# Reading a minibinder's interface with arsenate reductase

Let us begin with a phenylalanine on a loop of our target, arsenate reductase. In the starting model, both contacting helices of a 65-residue minibinder gathered around its ring. From there the site ran along a strand to a helix, mixing hydrophobic surface, exposed backbone and charged side chains.

The target sequence: MKVLFLCTENSCRSQMAEAIAKHFHSDVFDAYSAGVRPKFVNPLAKKVLEEWGINASYLRSKSLKEFEDQTFDLVITLCDSAKEECPFFPGAKKMIHRGFPDPSKATGTEEEILNTFRKVRDEIKSFIDELADKYRPQSRS

The starting binder: DEDDYELEFAKFLLNKIKMAIKKGKSRRELRKYLRTTRRFARAVENKKIKRIYLEIVRLLEKALA

Co-folded model of the target and the binder:
């Protein structure tokens, strides 16, 4: 199924969601991500993905405008700002919201910040695993 | 559960539509919202969620009448 993960900047949460969905559930998802106001991929988001052996070198911050003429089976807003700014994606068959903490706001030592990114990565993995179980073809037979 | 996530979205959308009507969004914008919400209502099986989408449709139809 074709899925779009949407955040404000496409820097952390939506990038992690795209990469996790592609790496662990490519049999279920054709995964993409975008931002309402794209910026850059956060290096710590790449780092915590790479700790799991995920190839993060292809990730780039993308505008929602790149996808405006496409259809998606599911569009997921991952932060309150994205939900507020894009409540209607015209090509979406379904939209849902699952907010996660913004790891880029973490403070503390380098290790404390990394642990915050790891925690958000883990929460996103759990959510994507739940979606994959629902949409996996054998679970629908 | 994805139904829980869609229910949260549907409730949020209802509030957004009420505010858009109150603020006097253009008829062109409201017709776009109506088309999209009708699509969501047709696709959803959960009765609680469908009821919310149908309420949104009702509000938009009234505003556009």
């Amino acid at each position: 199924m074709k899925v779009l993960f949407l955040c404000t900047e496409n820097s952390c949460r939506s990038q992690m969601a795209e990469a996790i969905a592609k790496h662990f559930h490519s049999d279920v998802f054709d995964a993409y991500s975008a931002g309402v106001r794209p910026k850059f991929v956060n290096p710590l988001a790449k780092k915590v993905l790479e700790e799991w052996g995920i190839n993060a070198s292809y990730l780039r911050s993308k505008s929602l405008k790149e996808f405006e003429d496409q259809t998606f089976d599911l569009v997921i807003t991952l932060c309150d700002s994205a939900k507020e700014e894009c409540p209607f994606f015209p090509g979406a068959k379904k939209m849902i919201h699952r907010g996660f903490p913004d790891p880029s706001k973490a403070t503390g030592t380098e290790e404390e910040i990394l642990n915050t990114f790891r925690k958000v990565r883990d929460e996103i993995k759990s959510f994507i695993d739940e979606l994959a179980d629902k949409y996996r073809p054998q679970s629908r037979s | 559960d994805e139904d829980d996530y869609e229910l949260e979205f549907a409730k949020f959308l209802l509030n957004k539509i009420k505010m858009a009507i109150k603020k006097g969004k253009s008829r062109r914008e409201l017709r776009k919202y109506l088309r999209t919400t009708r699509r969501f209502a047709r696709a959803v099986e959960n009765k609680k969620i469908k009821r919310i989408y149908l309420e949104i449709v009702r509000l938009l139809e009234k505003a556009l009448a």

That phenylalanine was the target's F88. The binder's first helix stretched from it past the target's M95 and I96 toward E130, while the second helix covered the loop around it. Every structure and binding outcome I describe was predicted by computer, and none was measured. Each variant was made from the running best and compared with it, and every edit was to the binder.

## D1S+K32I

The short version for D1S+K32I: predicted binding was far better than at the start. At the binder's N-terminus, D1 had made a backbone hydrogen bond to the target's E130, but had also brought like charges together. The neutral S1 only grazed E130. On the second helix, K32 had lacked a steady partner, whereas I32 rested against the target's P90.

Elsewhere, the binder's Y5 gained a backbone hydrogen bond with the target's H97, and its F9 and T36 reached the target's F88 and P90, respectively. Some contacts went, including the salt bridge from binder E6 to target K94. Less repulsion and more hydrophobic packing were both plausible causes, but I could not divide the credit. Both edits were carried forward.

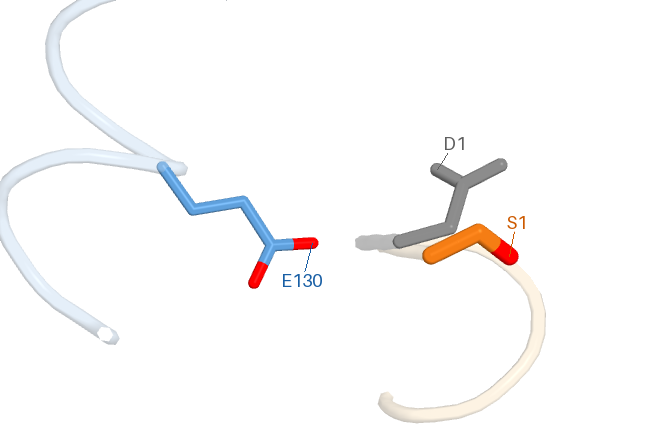
D1S beside the target's E130, with the old side chain in gray, the new one in orange and the target residue in blue. Here and below, any dashes link polar atoms that lie close in one sampled model; some don't hold up in repeat predictions, and the text doesn't count them.

## I17V

Judged against the running best, I17V conferred improved predicted binding. The edit trimmed one carbon from a side chain on the first helix. Although I17 had touched the target's F88 in the starting design, it had no lasting target contact by now, and neither did V17. The neighbouring binder residue K16 gained a salt bridge with the target's E85, so the effect may have been indirect; the valine's own contacts did not explain it. V17 was kept.

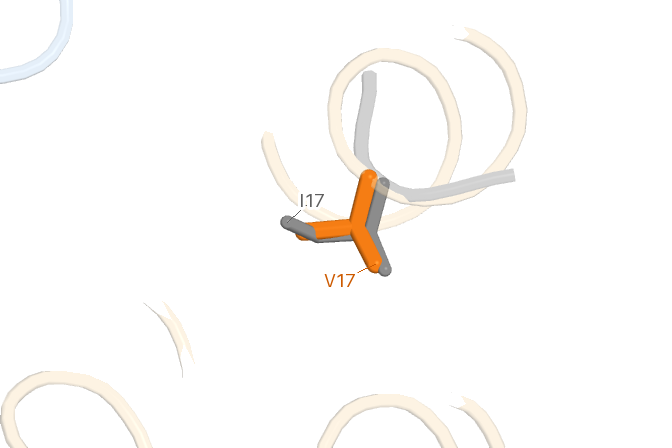
I17V, with no target residue near enough to be drawn.

## F9I

With F9I in place, predicted binding fell sharply. From the first helix, F9 had lain against the target's F88, M95 and I96, linking loop and strand. I9 kept M95 and I96 and reached the target's K83 and H97, but let go of F88. Despite some new contacts elsewhere, the salt bridge from binder K16 to target E85 also vanished. My inference was that a short, branched side chain could not span this surface as a flat ring did. F9 stayed.

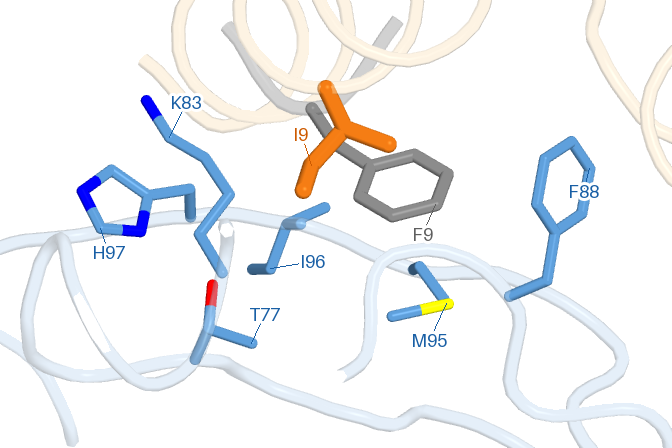
F9I among the target's K83, F88, M95, I96 and H97.

## F40W

With F40W, the modelled association of binder and target seemed to hold. On the second helix, F40 had nestled against the target's A92, K93 and M95. The larger tryptophan kept M95, touched the target's F88 and hydrogen-bonded to the backbone of A92 and K93. Meanwhile, the binder's F9 lost its own contact with F88, so gains and losses may have cancelled. The running best retained F40.

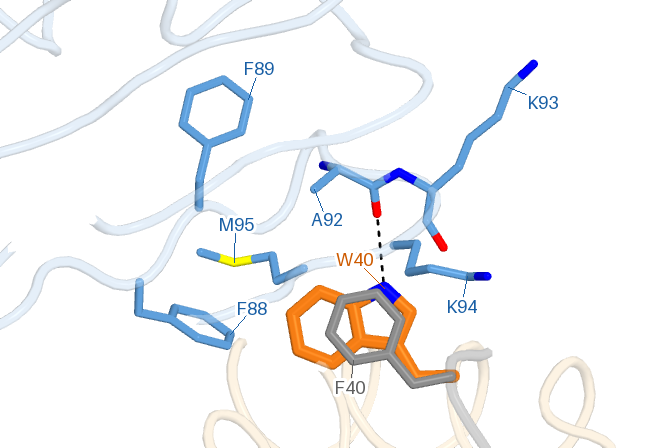
F40W with the target's F88, A92, K93, K94 and M95.

## F12W+F40D

It seemed from the prediction that the F12W+F40D variant bound the target far less strongly than the running best. F12, on the first helix, had touched the target's C86, and F40 had covered its A92, K93 and M95. The variant could not be placed reliably, so I had no new contacts to read. A carboxylate is costly to bury against methionine and backbone carbonyls, which made D40 a suspect, but the bulk of W12 could also have mattered. Neither edit was kept.

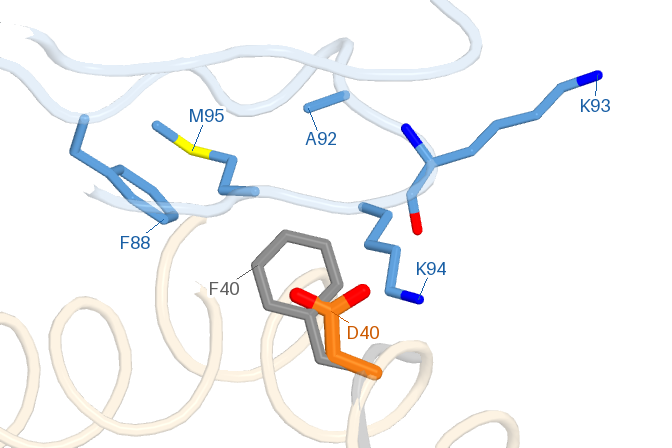
F40D, laid onto the earlier design's pose, near the target's F88, A92, K93 and M95.

## S1D+K16T

The short version for S1D+K16T: binding was predicted to be worse. D1 regained its backbone hydrogen bond to the target's E130, returning an acid to that neighbourhood. On the first helix, K16 had formed a salt bridge with the target's E85, hydrogen-bonded to the backbone of its C86 and leaned on its F88. The short, uncharged T16 sustained none of this. Losing lysine's reach and charge was a reasonable explanation, although the aspartate may have contributed. S1 and K16 remained.

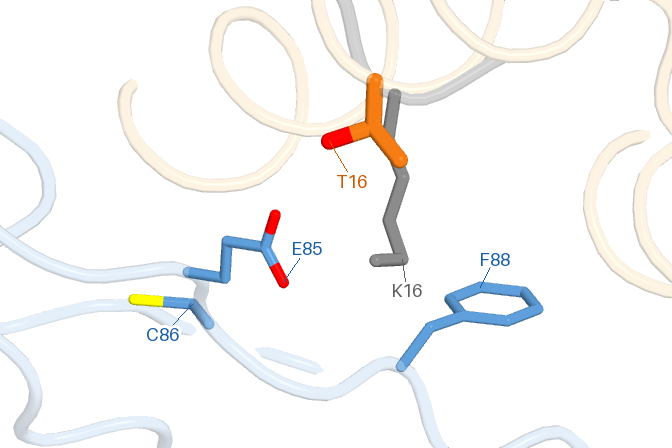
K16T facing the target's E85, C86 and F88.

## F12I

Judged against the running best, F12I improved computed binding to the target. Where F12 had contacted only the target's C86, I12 settled against S81, C86 and H97. Notice that the smaller side chain touched more of the site. I inferred that a compact aliphatic group fitted this corner between loop and strand better than a rigid ring. I12 joined the running best.

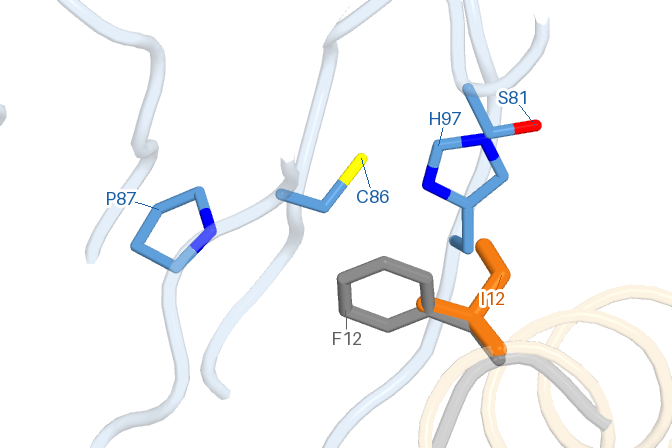
F12I beside the target's S81, C86, P87 and H97.

## F9I alongside I12

With F9I in place, now a helical turn from the binder's I12, predicted binding fell steeply. As before, I9 kept the target's M95 and I96 and gained H97 while losing F88. The binder's E8 picked up a salt bridge with the target's K83, but its Y5 lost hold of the target's E130. Seeing this outcome in both backgrounds strengthened the case that the ring mattered, and F9 was retained.

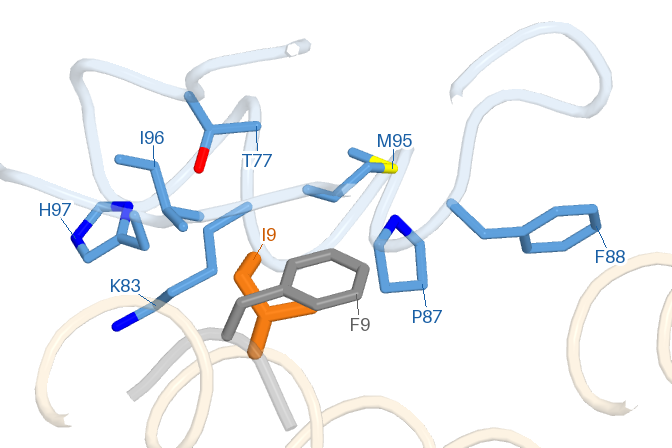
F9I with the target's K83, P87, F88, M95, I96 and H97.

## I32V

With I32V, the predicted association seemed to hold steady. Isoleucine and valine both sat against the target's P90. Proline offers a small nonpolar face, and apparently the shorter branched side chain covered it adequately. I32 stayed in the running best.

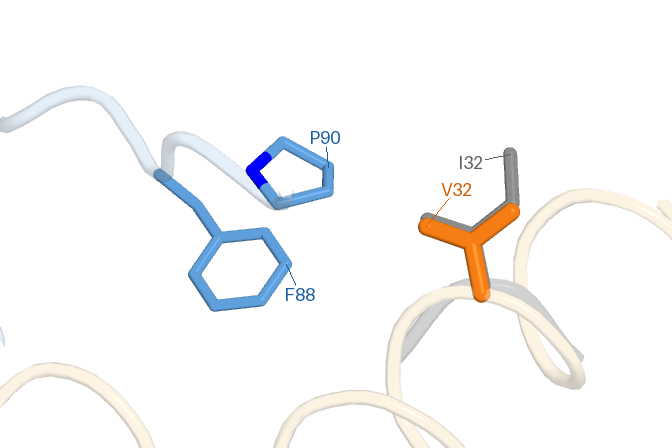
I32V next to the target's F88 and P90.

## E29A

It seemed that the E29A variant, as modelled, bound about as strongly as the running best. Neither glutamate nor alanine at this second-helix position made a persistent contact with the target, so removing the charge presumably left the interface undisturbed. The edit was not carried forward.

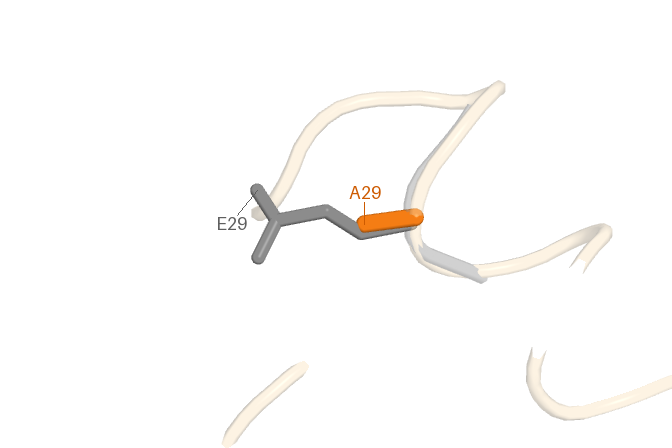
E29A, with no target residue close enough to appear.

## Y5E

The short version for Y5E: weaker binding was expected. Early in the first helix, Y5 had lain across the target's I96, R98, F127 and E130, hydrogen-bonding to E130 and, backbone to backbone, to H97. E5 kept the backbone bond and much of the packing, and even formed a salt bridge with R98. However, it also put a negative charge close to E130. That repulsion and the loss of a broad aromatic face probably outweighed the new ion pair. Y5 was kept.

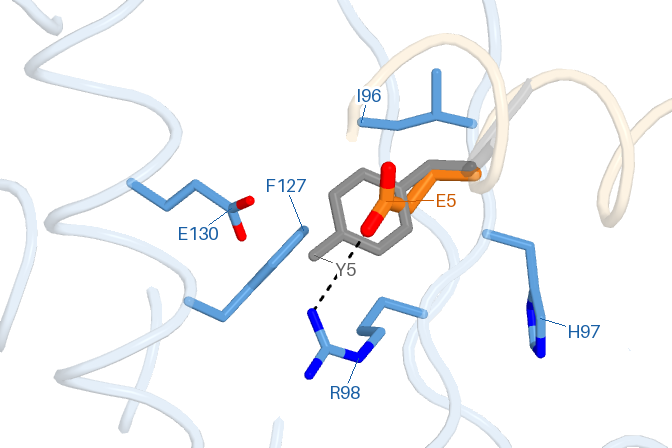
Y5E among the target's I96, H97, R98, F127 and E130.

## T36V

With T36V in place, computed binding stayed level. This second-helix edit exchanged a hydroxyl for a methyl while preserving the branched shape, and both residues pressed against the target's F88 and P90. Shape therefore seemed to count for more than polarity here. T36 remained.

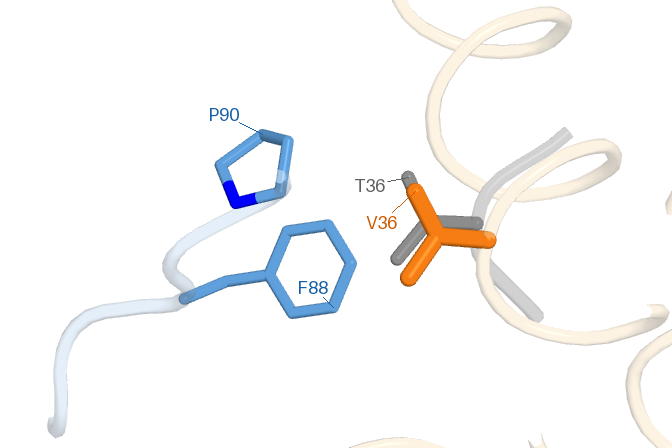
T36V against the target's F88 and P90.

## I12L

With I12L, the predicted association with the target seemed about the same. Leucine kept the contacts with the target's S81 and H97 but gave up C86. Both aliphatic residues thus reached partners that phenylalanine had missed, suggesting that those mattered more than the position of the branch. The running best kept I12.

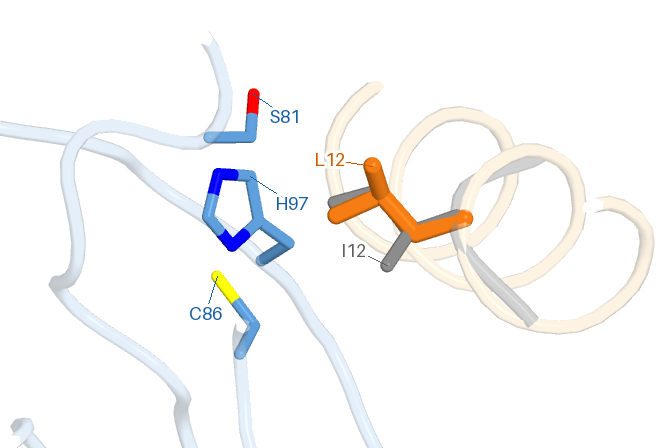
I12L near the target's S81, C86 and H97.

## E6R+I12E

The E6R+I12E variant was predicted to bind far less strongly than the running best. On the first helix, E6 had rested against the target's K94, and I12 against its S81, C86 and H97. No dependable arrangement emerged for the variant, leaving only the old contacts to reason from. Arginine would have brought positive charge toward K94, and glutamate would have put charge where aliphatic side chains had fitted. Either could have been responsible, and both were dropped.

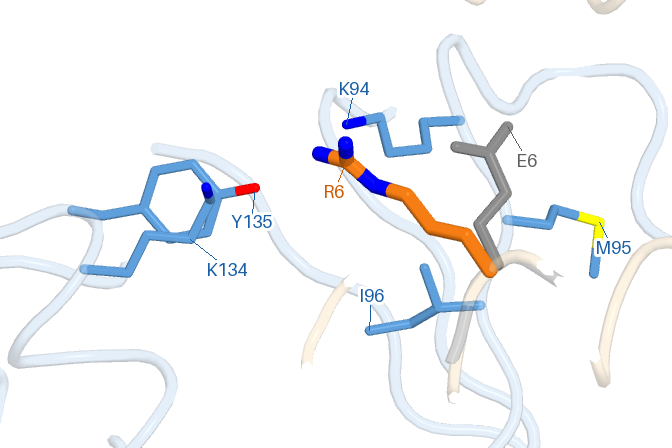
E6R, laid onto the earlier design's pose, near the target's K94, I96, K134 and Y135.

## K16I+F40Y

The short version for K16I+F40Y: predicted binding was far worse. I16 merely brushed the target's C86 and F88, giving up lysine's salt bridge to E85 and its hydrogen bond to the C86 backbone. Y40 hydrogen-bonded to the backbone of the target's A92 but lost phenylalanine's packing on A92, K93 and M95. The binder's E6 and T36 also slipped off the target's K94 and P90, respectively. With both helices losing contacts, I could blame neither edit alone. K16 and F40 stayed.

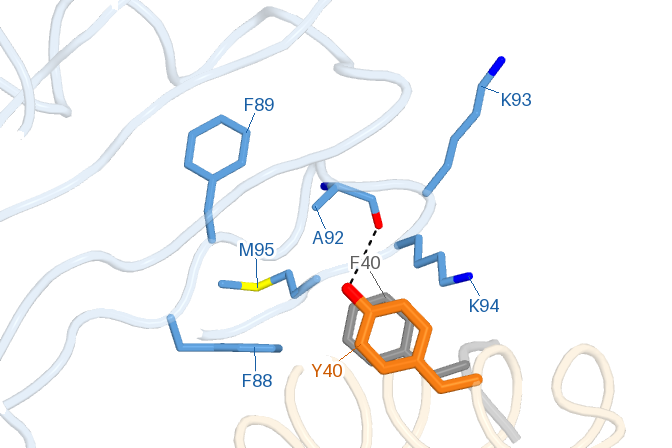
F40Y beside the target's F88, A92, K93 and M95.

## Y5W

Judged against the running best, Y5W conferred essentially no change in predicted binding. Tryptophan preserved the packing on the target's I96, R98, F127 and E130, along with the backbone bond to H97. It added the target's L131 and lost the hydrogen bond to E130. Set beside Y5E, this suggested that a broad, uncharged ring mattered more than tyrosine's hydroxyl. Y5 remained.

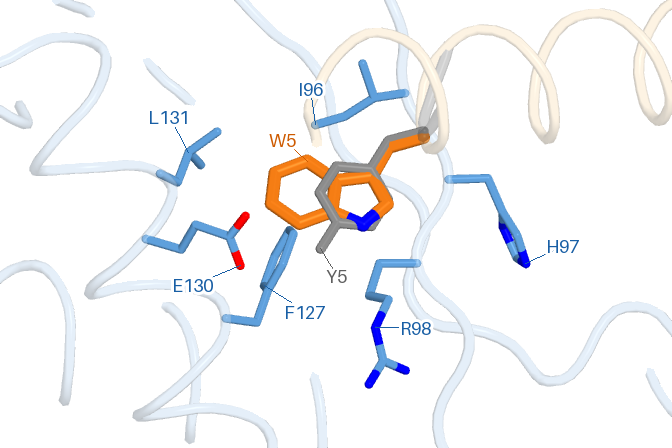
Y5W among the target's I96, H97, R98, F127, E130 and L131.

## D1S+F12I+I17V+K32I

The best design overall carried D1S+F12I+I17V+K32I. Its interface was modelled with confidence, and it was predicted to bind far better than the start.

Its sequence: SEDDYELEFAKILLNKVKMAIKKGKSRRELRIYLRTTRRFARAVENKKIKRIYLEIVRLLEKALA

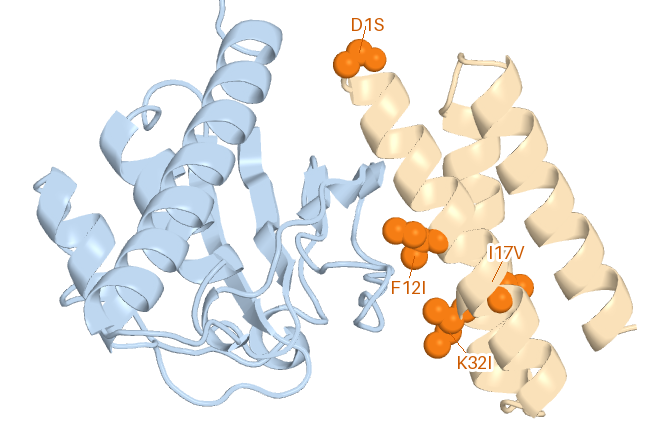
The whole final complex, with the target in pale blue, the binder in pale orange and the side chains that differ from the start as orange spheres.

So what did this target want from a binder? Along the first helix, the predictions favored an aromatic ring at position 5, tyrosine or tryptophan, over the target's I96, R98 and F127. They favored phenylalanine at position 9, joining the target's F88 to its strand, and isoleucine or leucine at position 12, against its S81 and H97. Lysine at position 16 appeared to suit the target's E85, though it was never changed alone, and valine was preferred at position 17 without a direct contact.

On the second helix, the predictions favored covering the target's loop from F88 onward: isoleucine or valine at position 32, threonine or valine at 36, and phenylalanine or tryptophan at 40. The binder's E2, L13, Y33 and R39 also made contacts, but were never varied.

The predictions argued most directly against isoleucine at position 9 and glutamate at position 5. Paired edits cast less certain suspicion on an acid at position 1, arginine at 6, charge at 12 or 40, tryptophan at 12 and tyrosine at 40. Overall, they favored nonpolar side chains shaped to each patch, with like charges kept apart.